Scientist: The target is a MaoC-like domain-containing protein: MTHAFDTLKTGQQIDGTPFSPTRESIREFCEASLDFNPLHLDDNYMQGNFGKTHFGGIIMHGMNNFGVISKMLTDWLYPQGGVQRRLETRWKAPVKPGDTITPRATVTATRKTEKSRWATLDVQVTNQRGETVATGEAMVEFPA

The starting design is an 81-residue minibinder: MLALLVGRNDRYFQVVPAPQLGPDTYIVTEFDDDFRLLERSRLERDEVEARPDDLALLIRSRVRMERDDDGDVTVTVELED

This is the structural model for those sequences.
Amino acid sequence: MTHAFDTLKTGQQIDGTPFSPTRESIREFCEASLDFNPLHLDDNYMQGNFGKTHFGGIIMHGMNNFGVISKMLTDWLYPQGGVQRRLETRWKAPVKPGDTITPRATVTATRKTEKSRWATLDVQVTNQRGETVATGEAMVEFPA
Amino acid sequence: MLALLVGRNDRYFQVVPAPQLGPDTYIVTEFDDDFRLLERSRLERDEVEARPDDLALLIRSRVRMERDDDGDVTVTVELED
């Protein structure tokens, strides 16, 4: 009878829509988030002002990547009445204009009790070169 | 608190606290699937909470940012309740 949770399996994979940031989308994210750090706006700053770090240009906000991950999860959960209860992310590499990142989640555990229907998932975000740019863990809850 | 995003019907929505604009004030931004800006609004907490259940959860979350053993930044967002 219960639809989505009862069909959920450890090892099940959720694929998110790839996202390709542009200089314009990064600028718009600055305006939306009120985060105008030169890391995201000023190529020259990214060449000379970091000393040992070699970015070579502006980078996307980590929280934009969080949003890409969260959208994957919530697009999957919302039609099923599910809720993202916790998302932990770890930034592994910068994302630059022109990169394409793809989020993916894998169910690692499920638990059903009288009051709880929850699952945990591992999250990974990779770029077009196969590099991991972010990892994470999510905990989600389904209706009883 | 850091900006949080959720997906709803081919859209991203972001809710960001904006205390510089007033107490209990938020900027709510709607993006399309390509993260292109569609609309940006200034709302107070009660206006965010009055929306369908989509967005109220974003203002009830706790955000923690830490540096791990390898020096990587970890962000944890957990729904309060």
């Amino acid at each position: 009878m219960t639809h989505a949770f009862d069909t959920l399996k450890t090892g099940q994979q959720i694929d998110g829509t790839p996202f390709s940031p542009t200089r314009e989308s990064i600028r718009e994210f600055c305006e939306a988030s009120l985060d105008f750090n030169p890391l995201h706006l000023d190529d020259n700053y990214m060449q000379g002002n970091f000393g040992k770090t070699h970015f070579g240009g502006i980078i996307m906000h980590g929280m934009n990547n969080f949003g890409v991950i969260s959208k994957m999860l919530t697009d999957w959960l919302y039609p099923q009445g599910g809720v993202q209860r916790r998302l932990e992310t770890r930034w592994k590499a910068p994302v630059k204009p022109g990169d394409t990142i793809t989020p993916r989640a894998t169910v690692t555990a499920t638990r059903k009790t009288e009051k709880s229907r929850w699952a945990t998932l591992d999250v990974q975000v990779t770029n077009q070169r196969g590099e991991t740019v972010a990892t994470g863990e999510a905990m989600v809850e389904f209706p009883a | 608190m850091l900006a949080l995003l959720v997906g709803r019907n081919d859209r991203y929505f972001q809710v960001v606290p904006a205390p510089q604009l007033g107490p209990d004030t938020y900027i709510v931004t709607e993006f399309d699937d390509d993260f292109r800006l569609l609309e940006r609004s200034r709302l107070e907490r009660d206006e965010v909470e009055a929306r369908p259940d989509d967005l109220a959860l974003l203002i009830r979350s706790r955000v923690r940012m830490e540096r791990d053993d390898d020096g990587d930044v970890t962000v944890t967002v957990e729904l309060e309740d």

How does it sit?

Colleague: All structures and binding outcomes here are computed, not measured. The binder's last strand pairs with a target strand, with Val73, Val75, Val77 and Leu79 making backbone hydrogen bonds to target Trp91, Thr89, Leu87 and Arg85. Its early strands and loops lie against the target's helices.

Scientist: That is our first reference. What happens to binding when the binder carries leucine 5 to phenylalanine and serine 61 to histidine?

Colleague: Predicted binding improves greatly, and this becomes the reference. Loop residue Leu5 touched target Phe29, Gly67 and Ser70; Phe5 keeps only Gly67. However, binder Tyr12 gains a hydrogen bond to target Asp75, and binder Phe31 reaches target Phe29. Position 61 has no stable contact either way, so the ring may be reseating the binder, though neither substitution is isolated.

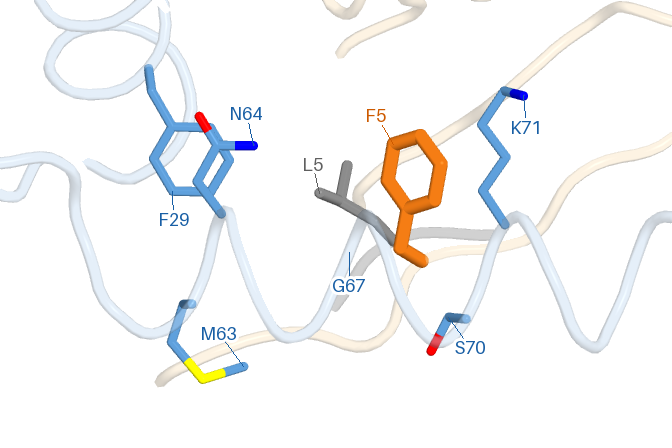
Leucine 5 to phenylalanine near target Phe29, Gly67 and Ser70, with the old side chain gray, the new orange and target residues blue. Only one of the repeated predictions is pictured each time, with dashes for its possible hydrogen bonds; the text follows the consensus of the predictions, so the two can differ.

Scientist: Good or bad for binding: leucine 2 to proline with leucine 57 to aspartate?

Colleague: Very bad, by prediction. Pro2 still touches target Met63, but Asp57 loses leucine's faint contact with target Val83, and binder Phe31 leaves target Phe29. A charge replacing a hydrophobic helix residue might unsettle the binder.

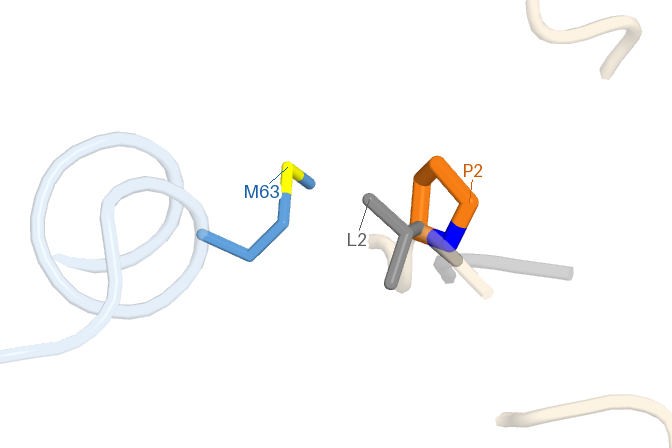
Leucine 2 to proline beside target Met63.

Scientist: Would tyrosine 12 to histidine with aspartate 33 to glutamate disrupt binding?

Colleague: Yes, severe disruption is predicted. On the first strand, His12 keeps tyrosine's contact with target Lys71 but loses Asp75, and nothing replaces that hydrogen bond, which may matter. Loop residue 33 also stops grazing target Lys71.

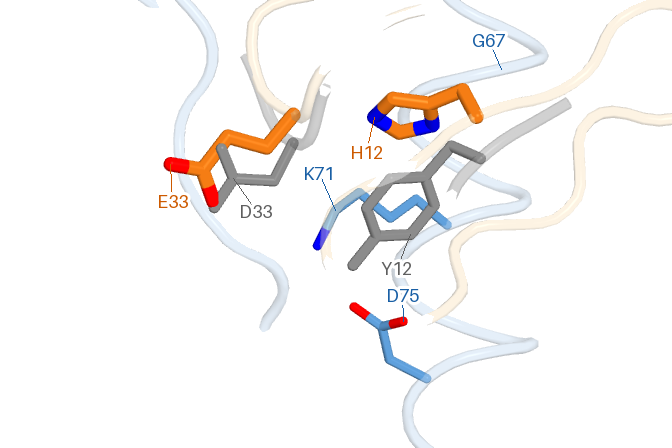
Tyrosine 12 to histidine and aspartate 33 to glutamate near target Lys71 and Asp75.

Scientist: Would glycine 7 to threonine with tyrosine 12 to lysine mature affinity?

Colleague: No, computed affinity erodes sharply. Lys12 loses target Asp75 and puts a positive charge beside target Lys71, while Thr7 loses the loop's backbone hydrogen bond to target Thr74. Either could contribute.

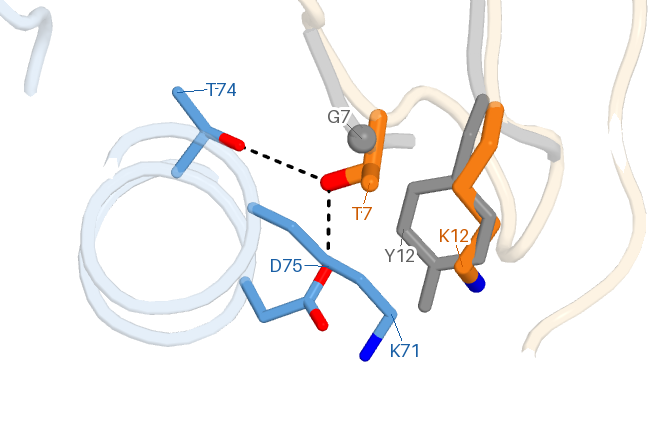
Tyrosine 12 to lysine and glycine 7 to threonine near target Lys71, Thr74 and Asp75.

Scientist: Assume asparagine 9 to tryptophan and aspartate 72 to glutamine are introduced. Is binding predicted to drop?

Colleague: No, it's predicted to stay about level, so the reference stands. Gln72 trades a salt bridge with target Lys92 for hydrogen bonds to that lysine and the neighboring Trp91 backbone, plausibly an even exchange. Trp9 loses only a marginal contact with target Tyr78.

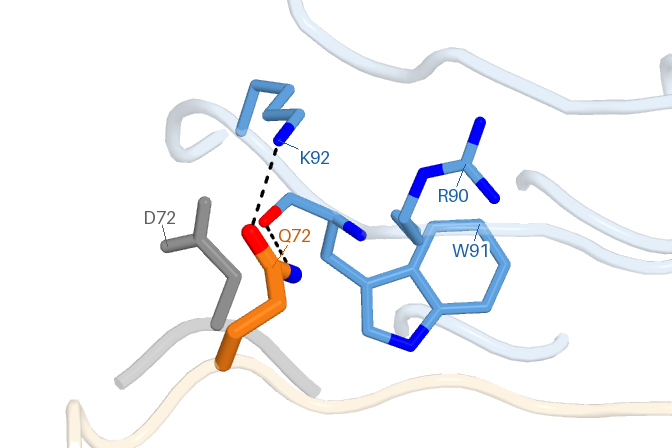
Aspartate 72 to glutamine beside target Arg90, Trp91 and Lys92.

Scientist: What happens with asparagine 9 to glycine and threonine 29 to alanine?

Colleague: Binding is expected to improve, and both join the reference. Gly9 gives up a light touch on target Tyr78. On the second strand, Ala29 rests against target Ala32 as threonine did, and binder Gln14 now hydrogen-bonds to that target residue's backbone. The smaller side chain may allow a closer approach.

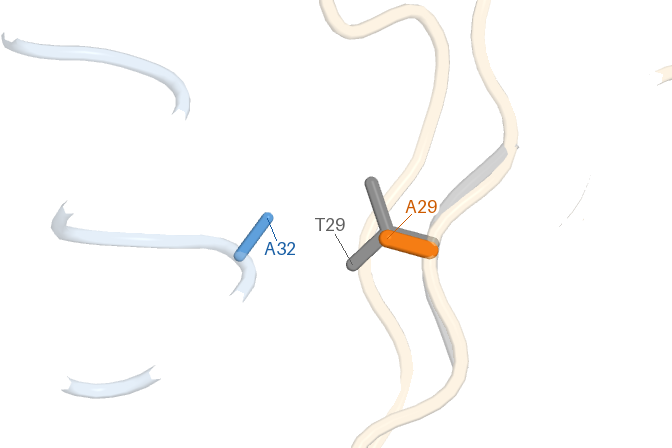
Threonine 29 to alanine beside target Ala32.

Scientist: Good or bad: tyrosine 12 to isoleucine with arginine 42 to glutamate?

Colleague: Neither, as modelled, so they aren't kept. Ile12 holds target Lys71 and loses Asp75, but the backbone of binder Arg8 picks up that aspartate, and binder Phe5 gains target Met63 and Phe66. These may compensate. Position 42 has no lasting contact in either form.

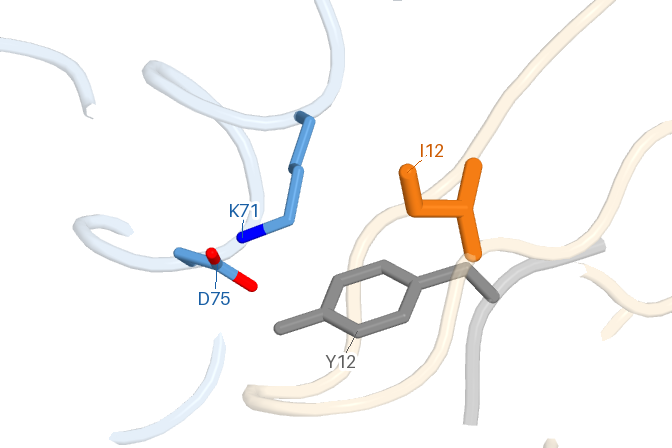
Tyrosine 12 to isoleucine near target Lys71 and Asp75.

Scientist: Would leucine 2 to proline with tyrosine 12 to isoleucine disrupt binding?

Colleague: No, predicted binding looks undisturbed, and the reference stays. The same trade of contacts accompanies Ile12, while neither residue at position 2 engages the target steadily. Proline's tolerance here suggests Asp57 caused the earlier loss, although the reference has since changed.

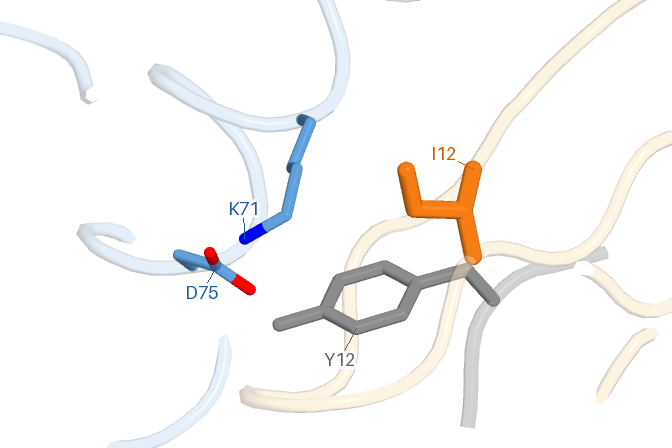
Tyrosine 12 to isoleucine with target Lys71 and Asp75.

Scientist: Would leucine 37 to histidine with glutamate 78 to tryptophan count as affinity-maturing?

Colleague: No, predicted affinity falls steeply. His37 still lies against target Glu28 and Ala32 but loses its loop's backbone hydrogen bond to that glutamate. Trp78 replaces a salt bridge to target Arg86 with simple packing. Both remove a polar link, so either may be responsible.

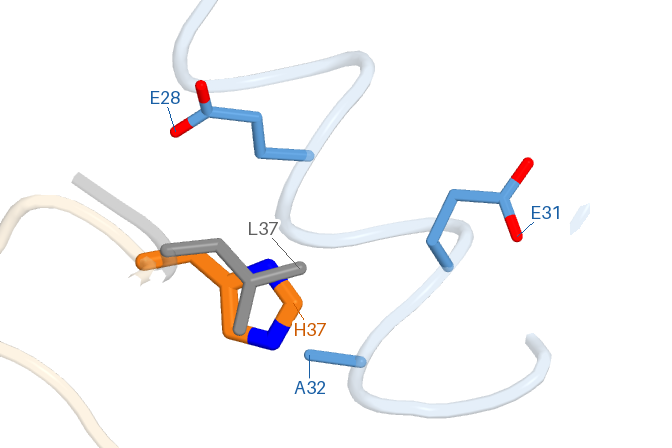
Leucine 37 to histidine near target Glu28, Glu31 and Ala32.

Scientist: Assume phenylalanine 35 to serine and aspartate 68 to tyrosine. Is a drop predicted?

Colleague: Yes, a large drop is predicted. Phe35 reaches from a loop to target Phe19, Gly67, Val68 and Lys71; small, polar serine retains only Phe19. Tyr68 touches target Arg90 but cannot keep aspartate's salt bridge.

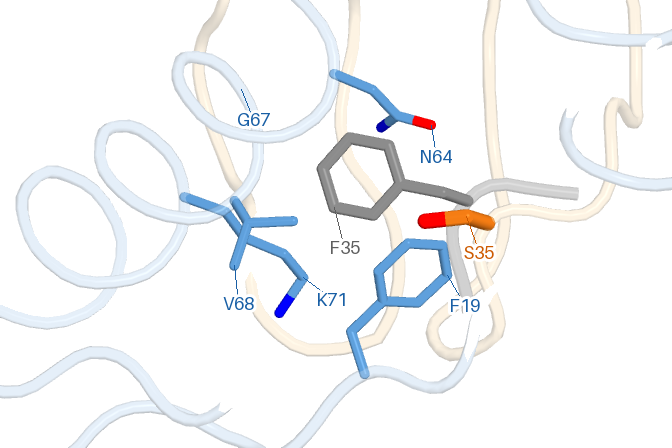
Phenylalanine 35 to serine among target Phe19, Gly67, Val68 and Lys71.

Scientist: What happens with leucine 2 to proline and phenylalanine 31 to leucine?

Colleague: Modelled binding stays roughly level, and neither is adopted. Pro2 merely brushes target Met63. Leu31 loses the ring's contacts with target Phe29 and Ala32, perhaps offset as binder Leu4 meets target Phe66 and binder Phe5 meets target Ser70 and Lys71.

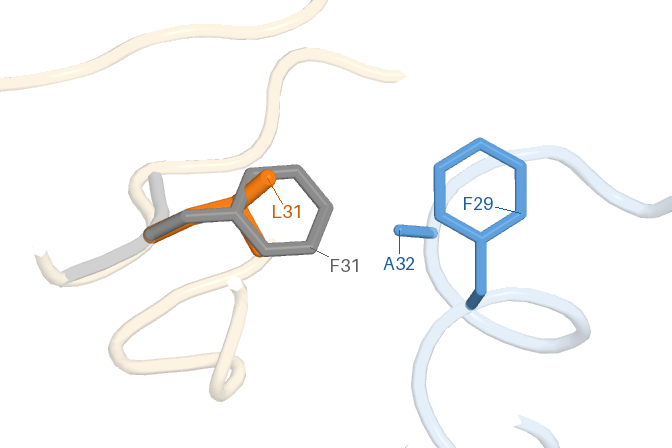
Phenylalanine 31 to leucine near target Phe29 and Ala32.

Scientist: Good or bad: leucine 4 to glutamine with leucine 21 to tyrosine?

Colleague: Neither, by prediction, so the reference holds. Position 4 swaps a glancing contact with target Ser70 for equally faint ones with Phe66 and Gln84, and position 21 stops skimming target Leu34. Both loop positions seem peripheral.

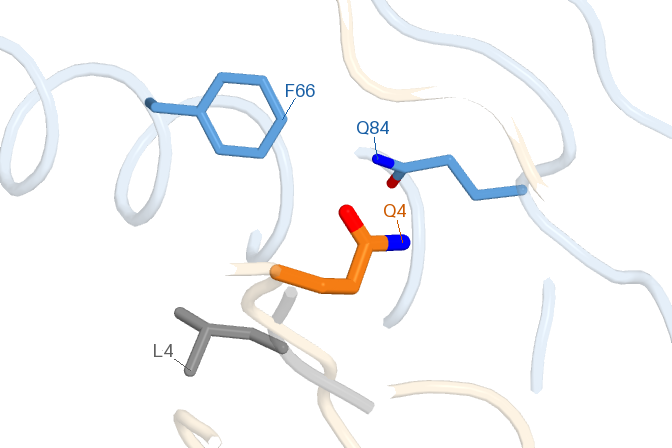
Leucine 4 to glutamine near target Phe66 and Gln84, with the old binder laid onto the new pose.

Scientist: Would phenylalanine 35 to serine with valine 77 to leucine disrupt binding?

Colleague: Yes, computed binding suffers badly. Leu77 preserves valine's contact with target Phe66 and backbone pairing with target Leu87, whereas Ser35 again keeps only target Phe19. Two trials with large losses share this serine, which implicates the missing ring.

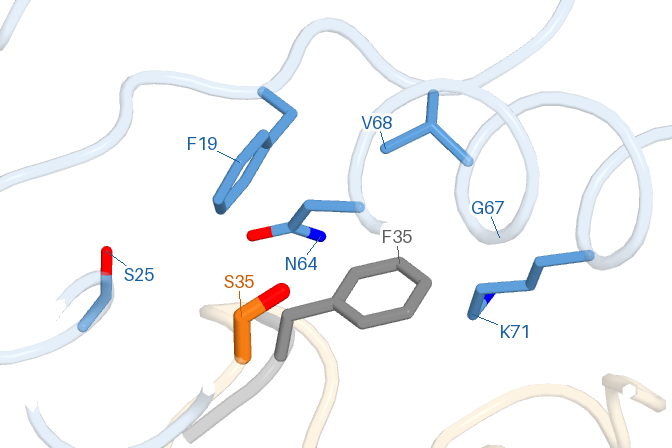
Phenylalanine 35 to serine near target Phe19, Ser25, Gly67, Val68 and Lys71.

Scientist: Would phenylalanine 35 to tyrosine with aspartate 81 to glutamate mature affinity?

Colleague: No, expected affinity erodes. Glu81 keeps the terminal salt bridge to target Arg85. Tyr35 retains target Phe19, Val68 and Lys71 but loses Gly67, so its hydroxyl may fit poorly in this largely nonpolar patch.

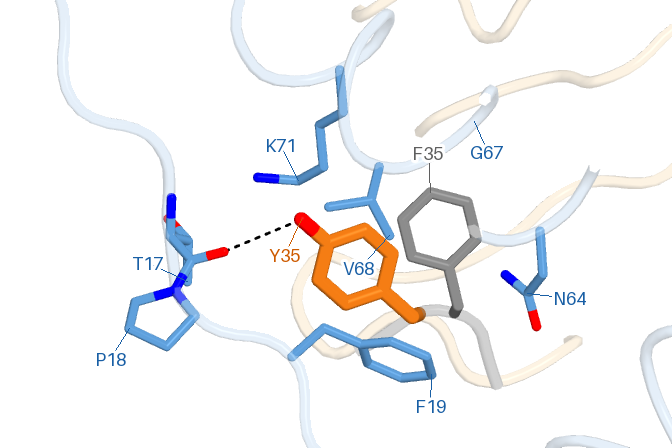
Phenylalanine 35 to tyrosine among target Phe19, Gly67, Val68 and Lys71.

Scientist: Assume histidine 61 to serine and threonine 76 to valine. Does predicted binding drop?

Colleague: No, it's predicted to hold about level, leaving the reference unchanged. On the pairing strand, Val76 keeps target Arg86 and adds Glu88. Ser61 loses only a slight touch on target Gln84, hinting that Phe5 mattered more in the first trial.

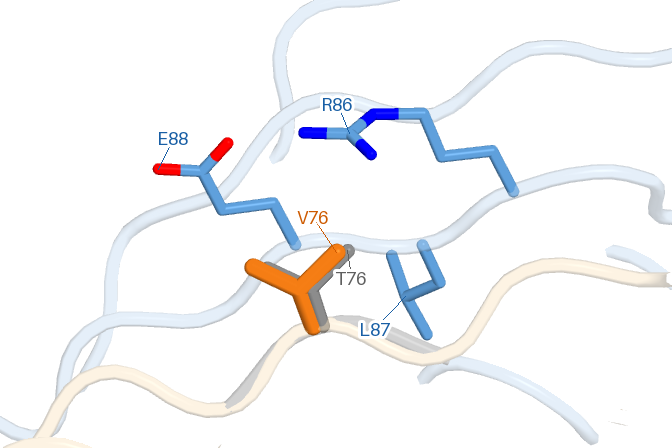
Threonine 76 to valine beside target Arg86, Leu87 and Glu88.

Scientist: What happens with alanine 29 to threonine and threonine 76 to valine?

Colleague: Predicted binding deteriorates greatly. Val76 makes the same contacts as when it was tolerated, which points to Thr29. It still touches target Ala32, but binder Gln14 loses its hydrogen bond there and binder Phe31 leaves target Phe29, consistent with crowding by a branched side chain.

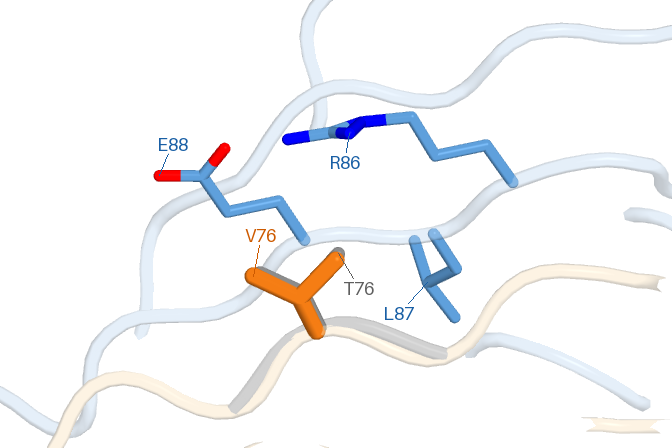
Threonine 76 to valine with target Arg86, Leu87 and Glu88.

Scientist: Good or bad: glutamine 20 to tryptophan with phenylalanine 31 to tyrosine?

Colleague: Bad, as modelled. Trp20 settles against target Leu34, which glutamine only grazed, but binder Ile27 loses that contact. Tyr31 keeps target Ala32 and loses Phe29, and binder Gln14's hydrogen bond goes too. Since leucine at 31 shed both contacts without penalty, losing target Phe29 alone doesn't explain this.

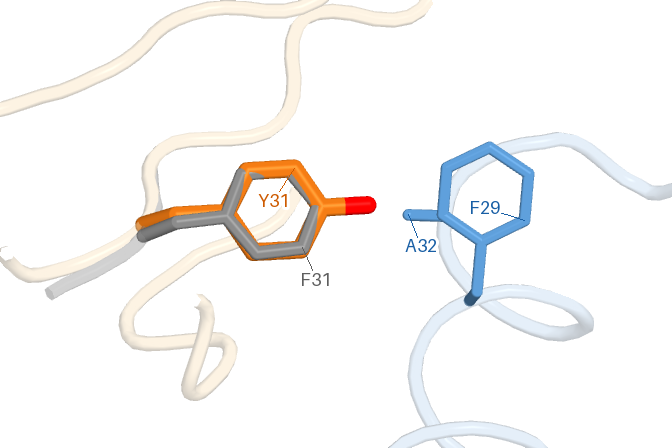
Phenylalanine 31 to tyrosine near target Phe29 and Ala32.

Scientist: Which design comes out best overall?

Colleague: The one carrying leucine 5 to phenylalanine, asparagine 9 to glycine, threonine 29 to alanine and serine 61 to histidine. Its interface is confidently modelled, and it is predicted to bind far better than the start: MLALFVGRGDRYFQVVPAPQLGPDTYIVAEFDDDFRLLERSRLERDEVEARPDDLALLIRHRVRMERDDDGDVTVTVELED

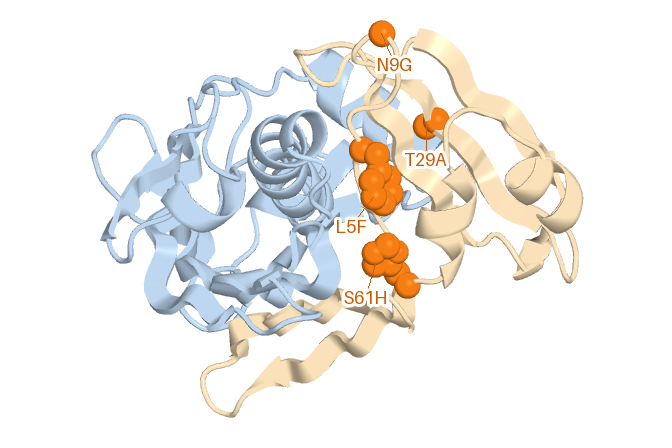
The final complex, with the target pale blue, the binder pale orange and side chains that differ from the start as orange spheres.

Scientist: So what does this target want from a binder?

Colleague: The predictions favor a strand that pairs along target Arg85 to Trp91, with binder valines 73, 75 and 77 covering target Trp91, Met63 and Phe66. Acidic binder residues at 68, 72, 78 and 81 complement target Arg90, Lys92, Arg86 and Arg85, though glutamine seems acceptable at 72.

Against the helices, they favor phenylalanine at binder position 35, a small alanine at 29, probably phenylalanine at 5, and tyrosine or isoleucine at 12. They disfavor serine or tyrosine at 35, threonine at 29, and histidine or lysine at 12. Binder Thr7, His37, Asp57, Tyr68 and Trp78 are also suspect, as is Trp20 with Tyr31, but the substitutions come in pairs, so individual blame remains an inference.